The target is a DUF7344 domain-containing protein from Halomarina, possibly just one domain of it, and the binder is a nanobody. Residues are numbered sequentially along each chain, without an antibody numbering scheme. Every structure and binding outcome here is computed, and none is measured.

Target sequence: MTHTSNAATSTARDPETLPLSVAYDLVRDSSRREVVRLLSAHPGPWTVSSLATELAATEAEADAAAVVDEDPHTRAAVRLYHCHLPRFADADVVTFDAETGTVAPGEFLPSLLPLV

Starting nanobody: QVQLVESGGGLVQAGGSLRLSCAASGYTGELILMGWFRQAPGKEREGVAAMNLETGGTLYADSVKGRFTISRDKGKNTVYLQMDSLKPEDTATYYCAALEWVPDSDDELHWGQGTQVTVSS

Here is the predicted structure of the unmutated complex.
């Protein structure tokens, strides 16, 4: 359902805040920084597709002078589904249901916001 | 290439204070985040504090919250760690870290060479 199984395991032994080493790792990618901003600014629910639309618009602006070799929406959606959202979910920053593609803020999303 | 130069480490009595500095130079992209990690002998390196250089937002490890303060000068690429109420458990090598955004490349995490902080009881 949610990141509950990881959160439950983490809660049993883990601190009440997001570890800084995890925070640094999560914010190393510009798309992950933008996801944090989007989810913090706009209450959900979000889907992989709606997040990918927002990320593709941002990437298109950044790549305006470059030749885009593939569909930006598809590229963003694949990265979200297979890389970014699982990493966020493992850290309780988002909840991600891979079956339905739904995304919502997790317990530690507010912890990352000051760093993005 | 990015260089991070730490200073301000030393030996101090428990309950004392130190102020670490880290100056960054040589970056080609934008530095987005700077902060501090520490590593005690036989332990894994752990994050201590971080600051977003655009917004000034900060995040601290629980173990130092209320005792350590990260700050920056108006040049934005020098950060400080004010360490108050030091404990023997704070003894470690302290590393400056910086996250550089580089166009057409993965963002890079850079490390300084470290400065020793020793807190005696």
């Amino acid at each position: 359902m949610t990141h509950t199984s990881n959160a439950a395991t983490s809660t049993a032994r883990d601190p009440e805040t997001l570890p800084l080493s995890v925070a640094y790792d999560l914010v190393r990618d510009s798309s992950r920084r933008e996801v944090v901003r989007l989810l913090s600014a706009h209450p959900g629910p979000w889907t992989v597709s709606s997040l990918a639309t927002e990320l593709a618009a941002t990437e298109a602006e950044a790549d305006a002078a470059a030749v885009v070799d593939e569909d930006p929406h598809t590229r963003a959606a694949v990265r979200l589904y297979h890389c970014h959202l699982p990493r966020f979910a493992d850290a309780d920053v988002v909840t991600f249901d891979a079956e339905t593609g739904t995304v919502a803020p997790g317990e530690f999303l507010p912890s990352l916001l000051p760093l993005v | 290439q990015v260089q991070l130069v730490e200073s301000g480490g030393g030996l101090v009595q428990a309950g004392g204070s130190l102020r670490l500095s880290c100056a960054a130079s040589g970056y080609t992209g934008e530095l987005i985040l700077m902060g501090w990690f520490r590593q005690a002998p036989g332990k894994e390196r752990e994050g201590v504090a971080a600051m977003n250089l655009e917004t000034g937002g900060t995040l601290y490890a629980d173990s130092v919250k209320g005792r350590f303060t990260i700050s920056r000068d108006k040049g934005k690429n020098t950060v400080y760690l004010q360490m108050d109420s030091l404990k023997p458990e704070d003894t470690a090598t302290y590393y400056c870290a910086a996250l550089e955004w580089v166009p057409d490349s993965d963002d890079e995490l850079h490390w300084g060479q470290g400065t020793q902080v020793t807190v005696s009881s």

The starting design sits against a mostly helical surface. The target's Tyr24 is surrounded by the binder's Leu33, Phe37, Ala50 and Leu109, and hydrogen-bonds to the backbone at Gly35 and Ala49. In CDR2, Ala50, Asn52 and Leu59 gather around the target's Leu115. In CDR3, Leu99 rests on the target's Val27 and Arg28, while Asp107 forms a salt bridge with its Arg33. Framework Asp62 hydrogen-bonds to the target's Thr17.

## Design 1

My guess from the prediction is that N52D, L59P and L109Y together weaken binding greatly. No reliable pose emerges, so there are no new contacts to inspect. In CDR2, Asn52 hydrogen-bonds to the backbone of the target's Leu115 and Val116, and Leu59 covers its Leu20 and Leu115. In CDR3, Leu109 touches the target's Tyr24. Aspartate lacks asparagine's side-chain hydrogen-bond donor and proline can distort a strand, but the cause is not isolated.

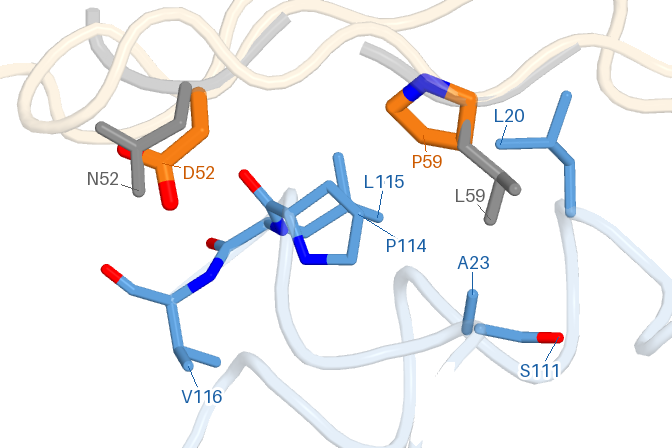
N52D and L59P, laid onto the earlier pose near the target's Leu20, Leu115 and Val116, with old side chains gray, new ones orange and target residues blue. Throughout, dashed lines are the polar contacts of just the one model drawn; the discussion ignores those that don't recur across predictions.

## Design 2

The model suggests that L59Y, L99F and L109W leave affinity far lower than before, with no dependable pose. The replaced leucines cover the target's Leu20 and Leu115 (from 59), Val27 and Arg28 (from 99) and Tyr24 (from 109). Rigid aromatic rings at all these sites may be more than the surface can accommodate.

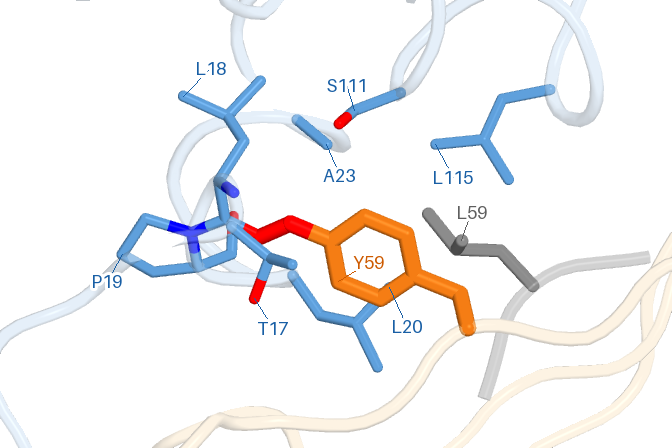
L59Y beside the target's Leu20, Ala23 and Leu115.

## Design 3

Compared with the working design, still the starting one, the binder carrying G57Y and E108S shows a large predicted loss of affinity. The model cannot place it with confidence. Gly57 in CDR2 only grazes the target's Pro114 and Leu115, as Glu108 in CDR3 does its Arg28, so contacts explain little. The loop may need glycine's small size or backbone freedom.

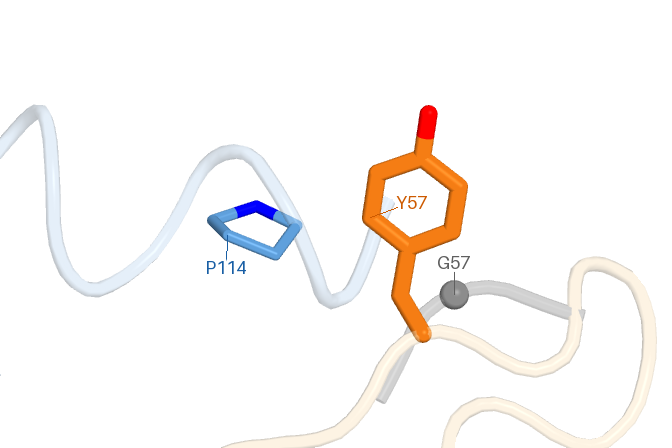
G57Y next to the target's Pro114.

## Design 4

With A50W, L59S and L109I, the binder's predicted hold on the target loosens sharply, and its position becomes uncertain. Ala50 fits against the target's Tyr24 and Leu115, where tryptophan may lack room. Serine at 59 offers little nonpolar surface to the target's Leu20 and Leu115, and isoleucine reshapes the side chain facing its Tyr24. Any of these could contribute.

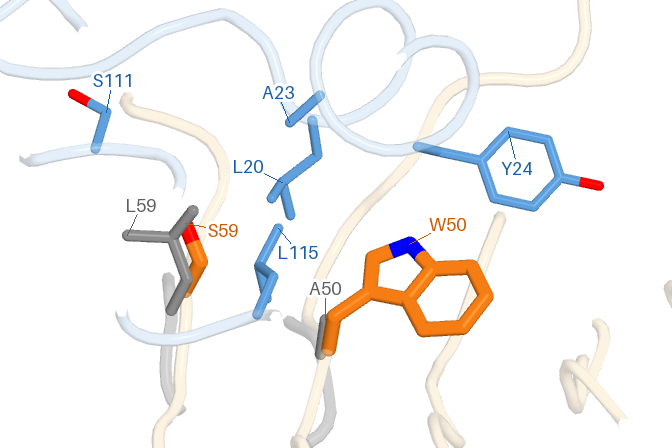
A50W and L59S near the target's Leu20, Tyr24 and Leu115.

## Design 5

My reading of the prediction is that L33I, W101Y and D106E strengthen binding. In CDR1, Ile33 keeps the target's Tyr24 and trades its Leu115 for Val27. In CDR3, Tyr101 just brushes the target's Arg33, as tryptophan did. Asp106 had no lasting partner, whereas Glu106 lies against the target's Arg28 and forms salt bridges with Arg32 and Arg87. The extra methylene plausibly brings the charge within reach, though the credit is shared. This becomes the working design.

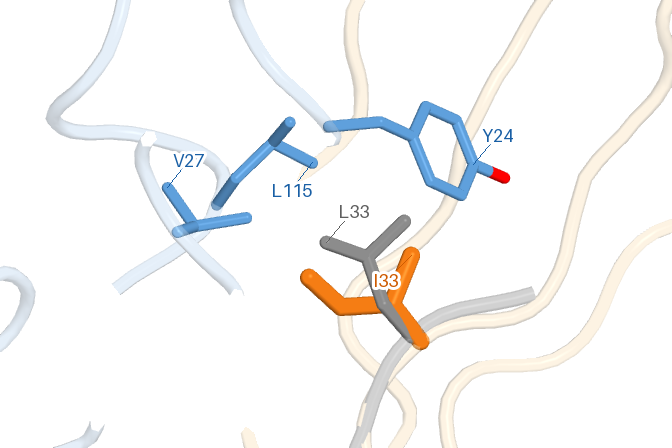
L33I among the target's Tyr24, Val27 and Leu115.

## Design 6

The model suggests that I32T and S105Q leave affinity higher than before. Neither new side chain touches the target consistently, and Ile32 in CDR1 only skimmed its Arg33. Elsewhere, the target's Tyr24 gains packing from Leu99 and a hydrogen bond to the Ala97 backbone. Ile33 and Leu99 leave the target's Val27, and Glu106 comes near its like-charged Asp29. The benefit may be indirect, as the contacts do not clearly explain it. Both changes are carried forward.

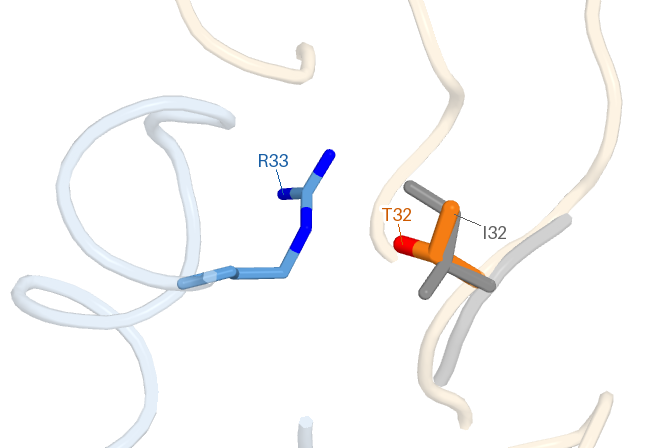
I32T beside the target's Arg33.

## Design 7

Against the working design, the binder carrying G35E and E106Y shows a steep predicted loss of affinity and has no trustworthy pose. Gly35 in CDR1 hydrogen-bonds through its backbone to the target's Tyr24, and glutamate would bring a charge into that largely nonpolar area. Tyrosine at 106 cannot keep the salt bridges to the target's Arg32 and Arg87, and it adds bulk. The two effects cannot be separated.

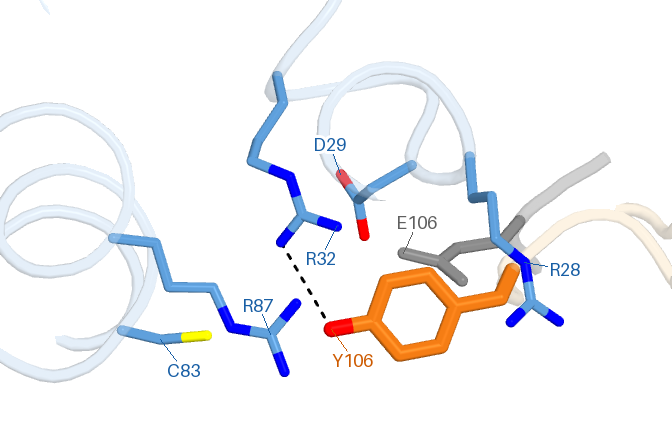
E106Y among the target's Arg28, Asp29, Arg32 and Arg87.

## Design 8

With G35V and Y101R, the modelled hold on the target is essentially unchanged. Val35 replaces glycine's backbone hydrogen bond with packing on the target's Leu20 and Tyr24, while the binder's Ile33 and Ala50 lose touch with that tyrosine. Arg101, replacing a tyrosine with no regular contact, sits near the target's like-charged Arg33. Gains and losses may cancel, and neither change is kept.

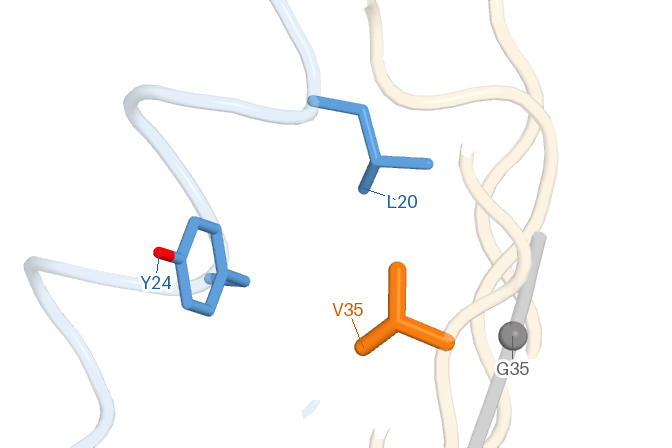
G35V against the target's Leu20 and Tyr24.

## Design 9

I expect from the model that L99I and D107W weaken binding severely; no convincing pose is found. Leu99 lies on the target's Tyr24 and Arg28. Asp107 packs and makes backbone hydrogen bonds with the target's Arg28, and pairs its charge with Arg33. Putting a bulky neutral ring there looks the more disruptive change, though it is not tested alone.

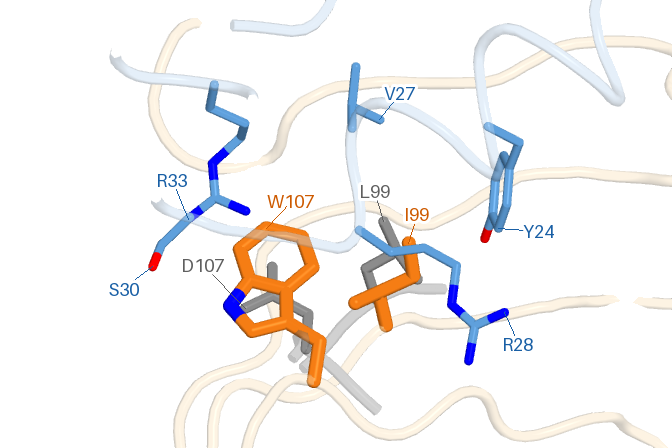
D107W and L99I near the target's Tyr24, Arg28 and Arg33.

## Design 10

The model suggests that D104F and L109E raise affinity for the target. Asp104 in CDR3 made only glancing contact with the target's Asp63, another acid, while Phe104 spreads over Asp63, Ala64 and Val67. Glu109 gives up leucine's contact with the target's Tyr24 for a salt bridge to Arg28, which Glu106 now also bridges. The backbone hydrogen bond from Gly35 to the target's Tyr24 disappears, and one from Ala98 appears. Both side chains seem better matched to their surroundings, and this is the new working design.

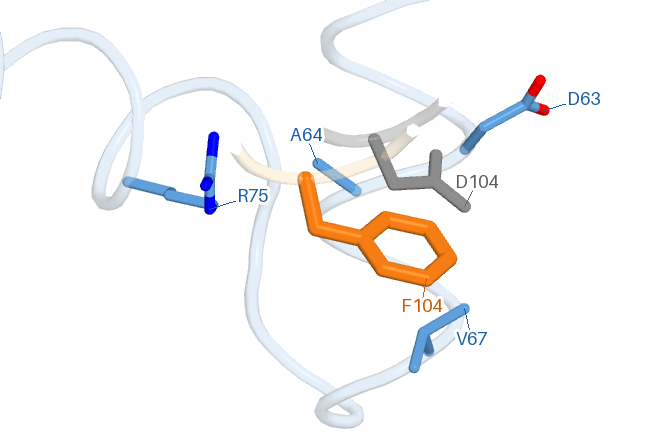
D104F by the target's Asp63, Ala64 and Val67.

## Design 11

Relative to the working design, the binder carrying E106D and E109Y shows a predicted loss of affinity. The shorter Asp106 no longer reaches the target's Arg28, Arg32 or Arg87. Tyr109 packs against the target's Tyr24 and Arg28 and hydrogen-bonds to the Tyr24 backbone, but has no charge to offer. Neither position now bridges Arg28, which may explain the decline, although contacts around Tyr24 also rearrange. Both glutamates stay.

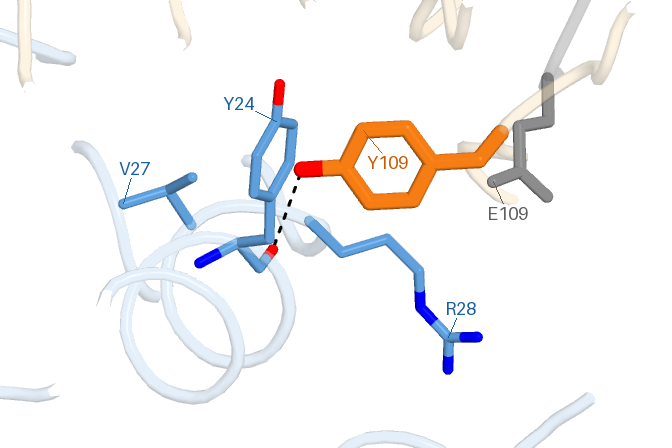
E109Y beside the target's Tyr24, Val27 and Arg28.

## Design 12

With T32S, F104V and E106A, the computed hold on the target stays about the same. Ser32 only brushes the target's Arg33, on which threonine had come to rest. Val104 still covers the target's Ala64 and Val67, and its backbone hydrogen-bonds to Arg75. Ala106 touches the target's Asp29 and forms no salt bridges. Those bridges therefore seem dispensable here, perhaps because Glu109 remains. The working design stands.

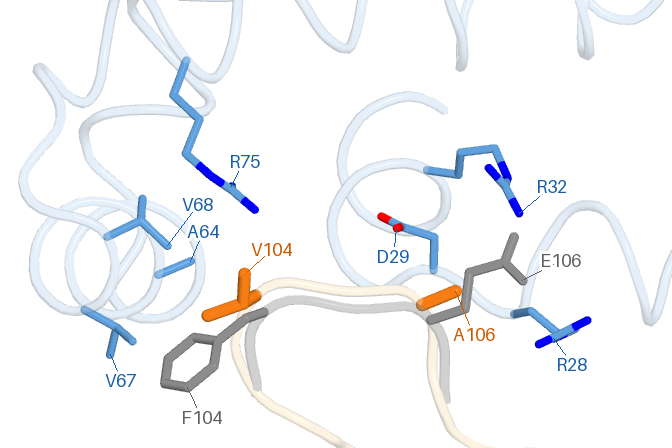
F104V and E106A near the target's Asp29, Ala64, Val67 and Arg75.

## Design 13

My guess from the model is that N52E and L99Y leave binding about unchanged. Glu52 loses asparagine's hydrogen bond to the backbone of the target's Leu115, but lies against Leu115 and Val116. Tyr99 keeps leucine's contacts with the target's Tyr24 and Arg28 and adds a hydrogen bond to the Tyr24 backbone. Both sites apparently have room for larger residues. Neither change is adopted.

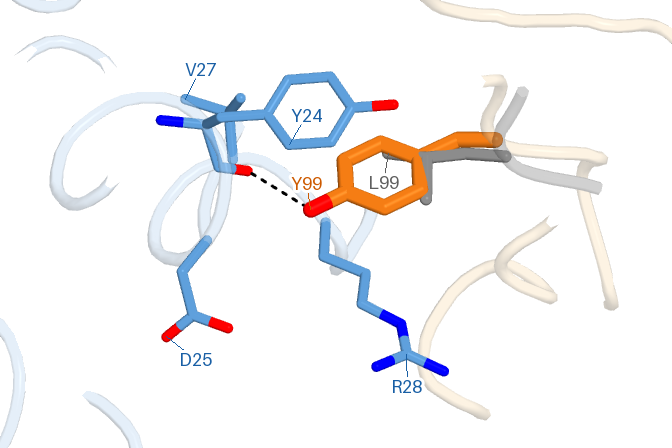
L99Y alongside the target's Tyr24 and Arg28.

## Design 14

The model suggests that N52L and Y101F leave affinity roughly where it was. Leu52 likewise exchanges the hydrogen bond for packing on the target's Leu115 and Val116. Phe101 loses tyrosine's faint contact with the target's Ser30 and Ala60. Neither the amide at 52 nor the hydroxyl at 101 appears essential, and the working design remains.

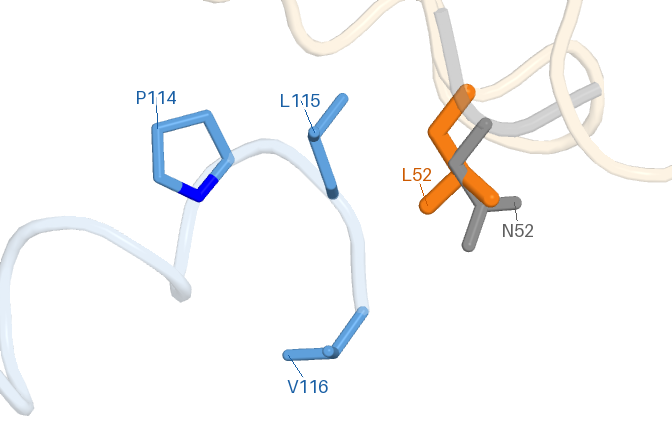
N52L by the target's Pro114, Leu115 and Val116.

## Design 15

Compared with the working design, the binder carrying E30S, N52R and F104G shows no real change in predicted affinity. Position 30 in CDR1 stays clear of the target either way. Arg52 rests on the target's Leu115 and Val116, though close to its like-charged Arg33 and Arg37. Gly104 gives up the ring's packing and only grazes the target's Ala64 and Arg75. This tolerance hints that design 10 owes more to Glu109, or to removing Asp104, than to the ring itself. These changes are set aside.

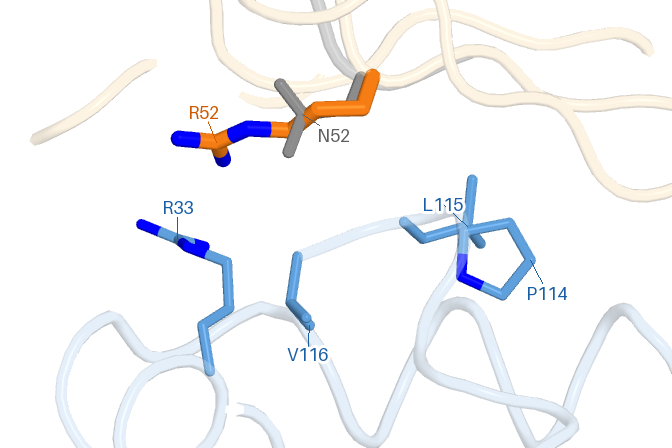
N52R near the target's Arg33, Leu115 and Val116.

## Design 16

With G57N, L99I and Y101Q, the predicted hold on the target loosens. Asn57 presses on the target's Pro114, which glycine hardly met. Ile99 retains the target's Tyr24 and Arg28, and Gln101 stays peripheral. Elsewhere, Glu106 loses its salt bridges to the target's Arg28 and Arg32, and Phe104 leaves its Ala64. A shift in the loops may be responsible, since design 12 tolerates losing those bridges. The changes are dropped.

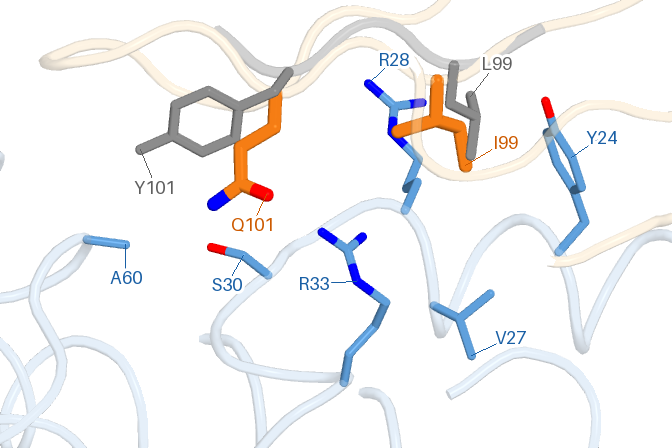
L99I and Y101Q near the target's Tyr24, Arg28, Ser30 and Arg33.

## Design 17

My reading of the model is that A50G, G57A and A98G weaken binding greatly. Gly50 loses alanine's contact with the target's Leu115 and just skims Leu20. Ala57 meets the target's Pro114, and Gly98 in CDR3 keeps the backbone hydrogen bond to its Tyr24. These modest differences do not fully explain the drop. Removing methyl groups may leave gaps or loosen the strands, and Gly57 is again replaced. None of this is kept.

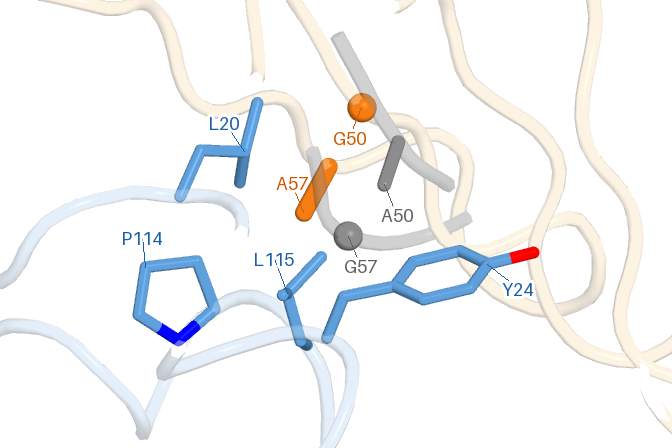
A50G and G57A near the target's Leu20, Pro114 and Leu115.

## What the predictions favor

The best overall is design 10, which carries I32T, L33I, W101Y, D104F, S105Q, D106E and L109E. Its interface is confidently modelled, and it is predicted to bind far better than the start.

Final nanobody: QVQLVESGGGLVQAGGSLRLSCAASGYTGELTIMGWFRQAPGKEREGVAAMNLETGGTLYADSVKGRFTISRDKGKNTVYLQMDSLKPEDTATYYCAALEYVPFQEDEEHWGQGTQVTVSS

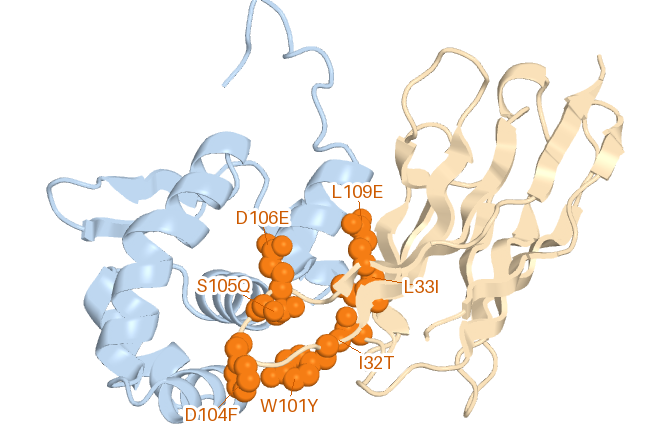
The whole final complex, with the target pale blue, the binder pale orange and side chains that differ from the start as orange spheres.

The predictions favor a close nonpolar fit around the target's Leu20, Tyr24 and Leu115. The binder supplies it with Ile33, Phe37, a small Ala50, Leu59 and Leu99, where tyrosine also fits. Beside this, they favor acidic CDR3 residues facing the target's arginines: Asp107 toward Arg33, Glu109 toward Arg28, and glutamate rather than aspartate at 106, although alanine is tolerated there.

Binder positions 52, 101 and 104 accept varied side chains, with nonpolar residues at 104 covering the target's Ala64 and Val67. The changes to avoid are replacing Ala50, Gly57 or Leu59, putting a charge at 35, and putting aromatic rings at 106, 107 or 109. Each appears only in designs predicted to bind worse, but always alongside other changes, so these warnings remain inferences.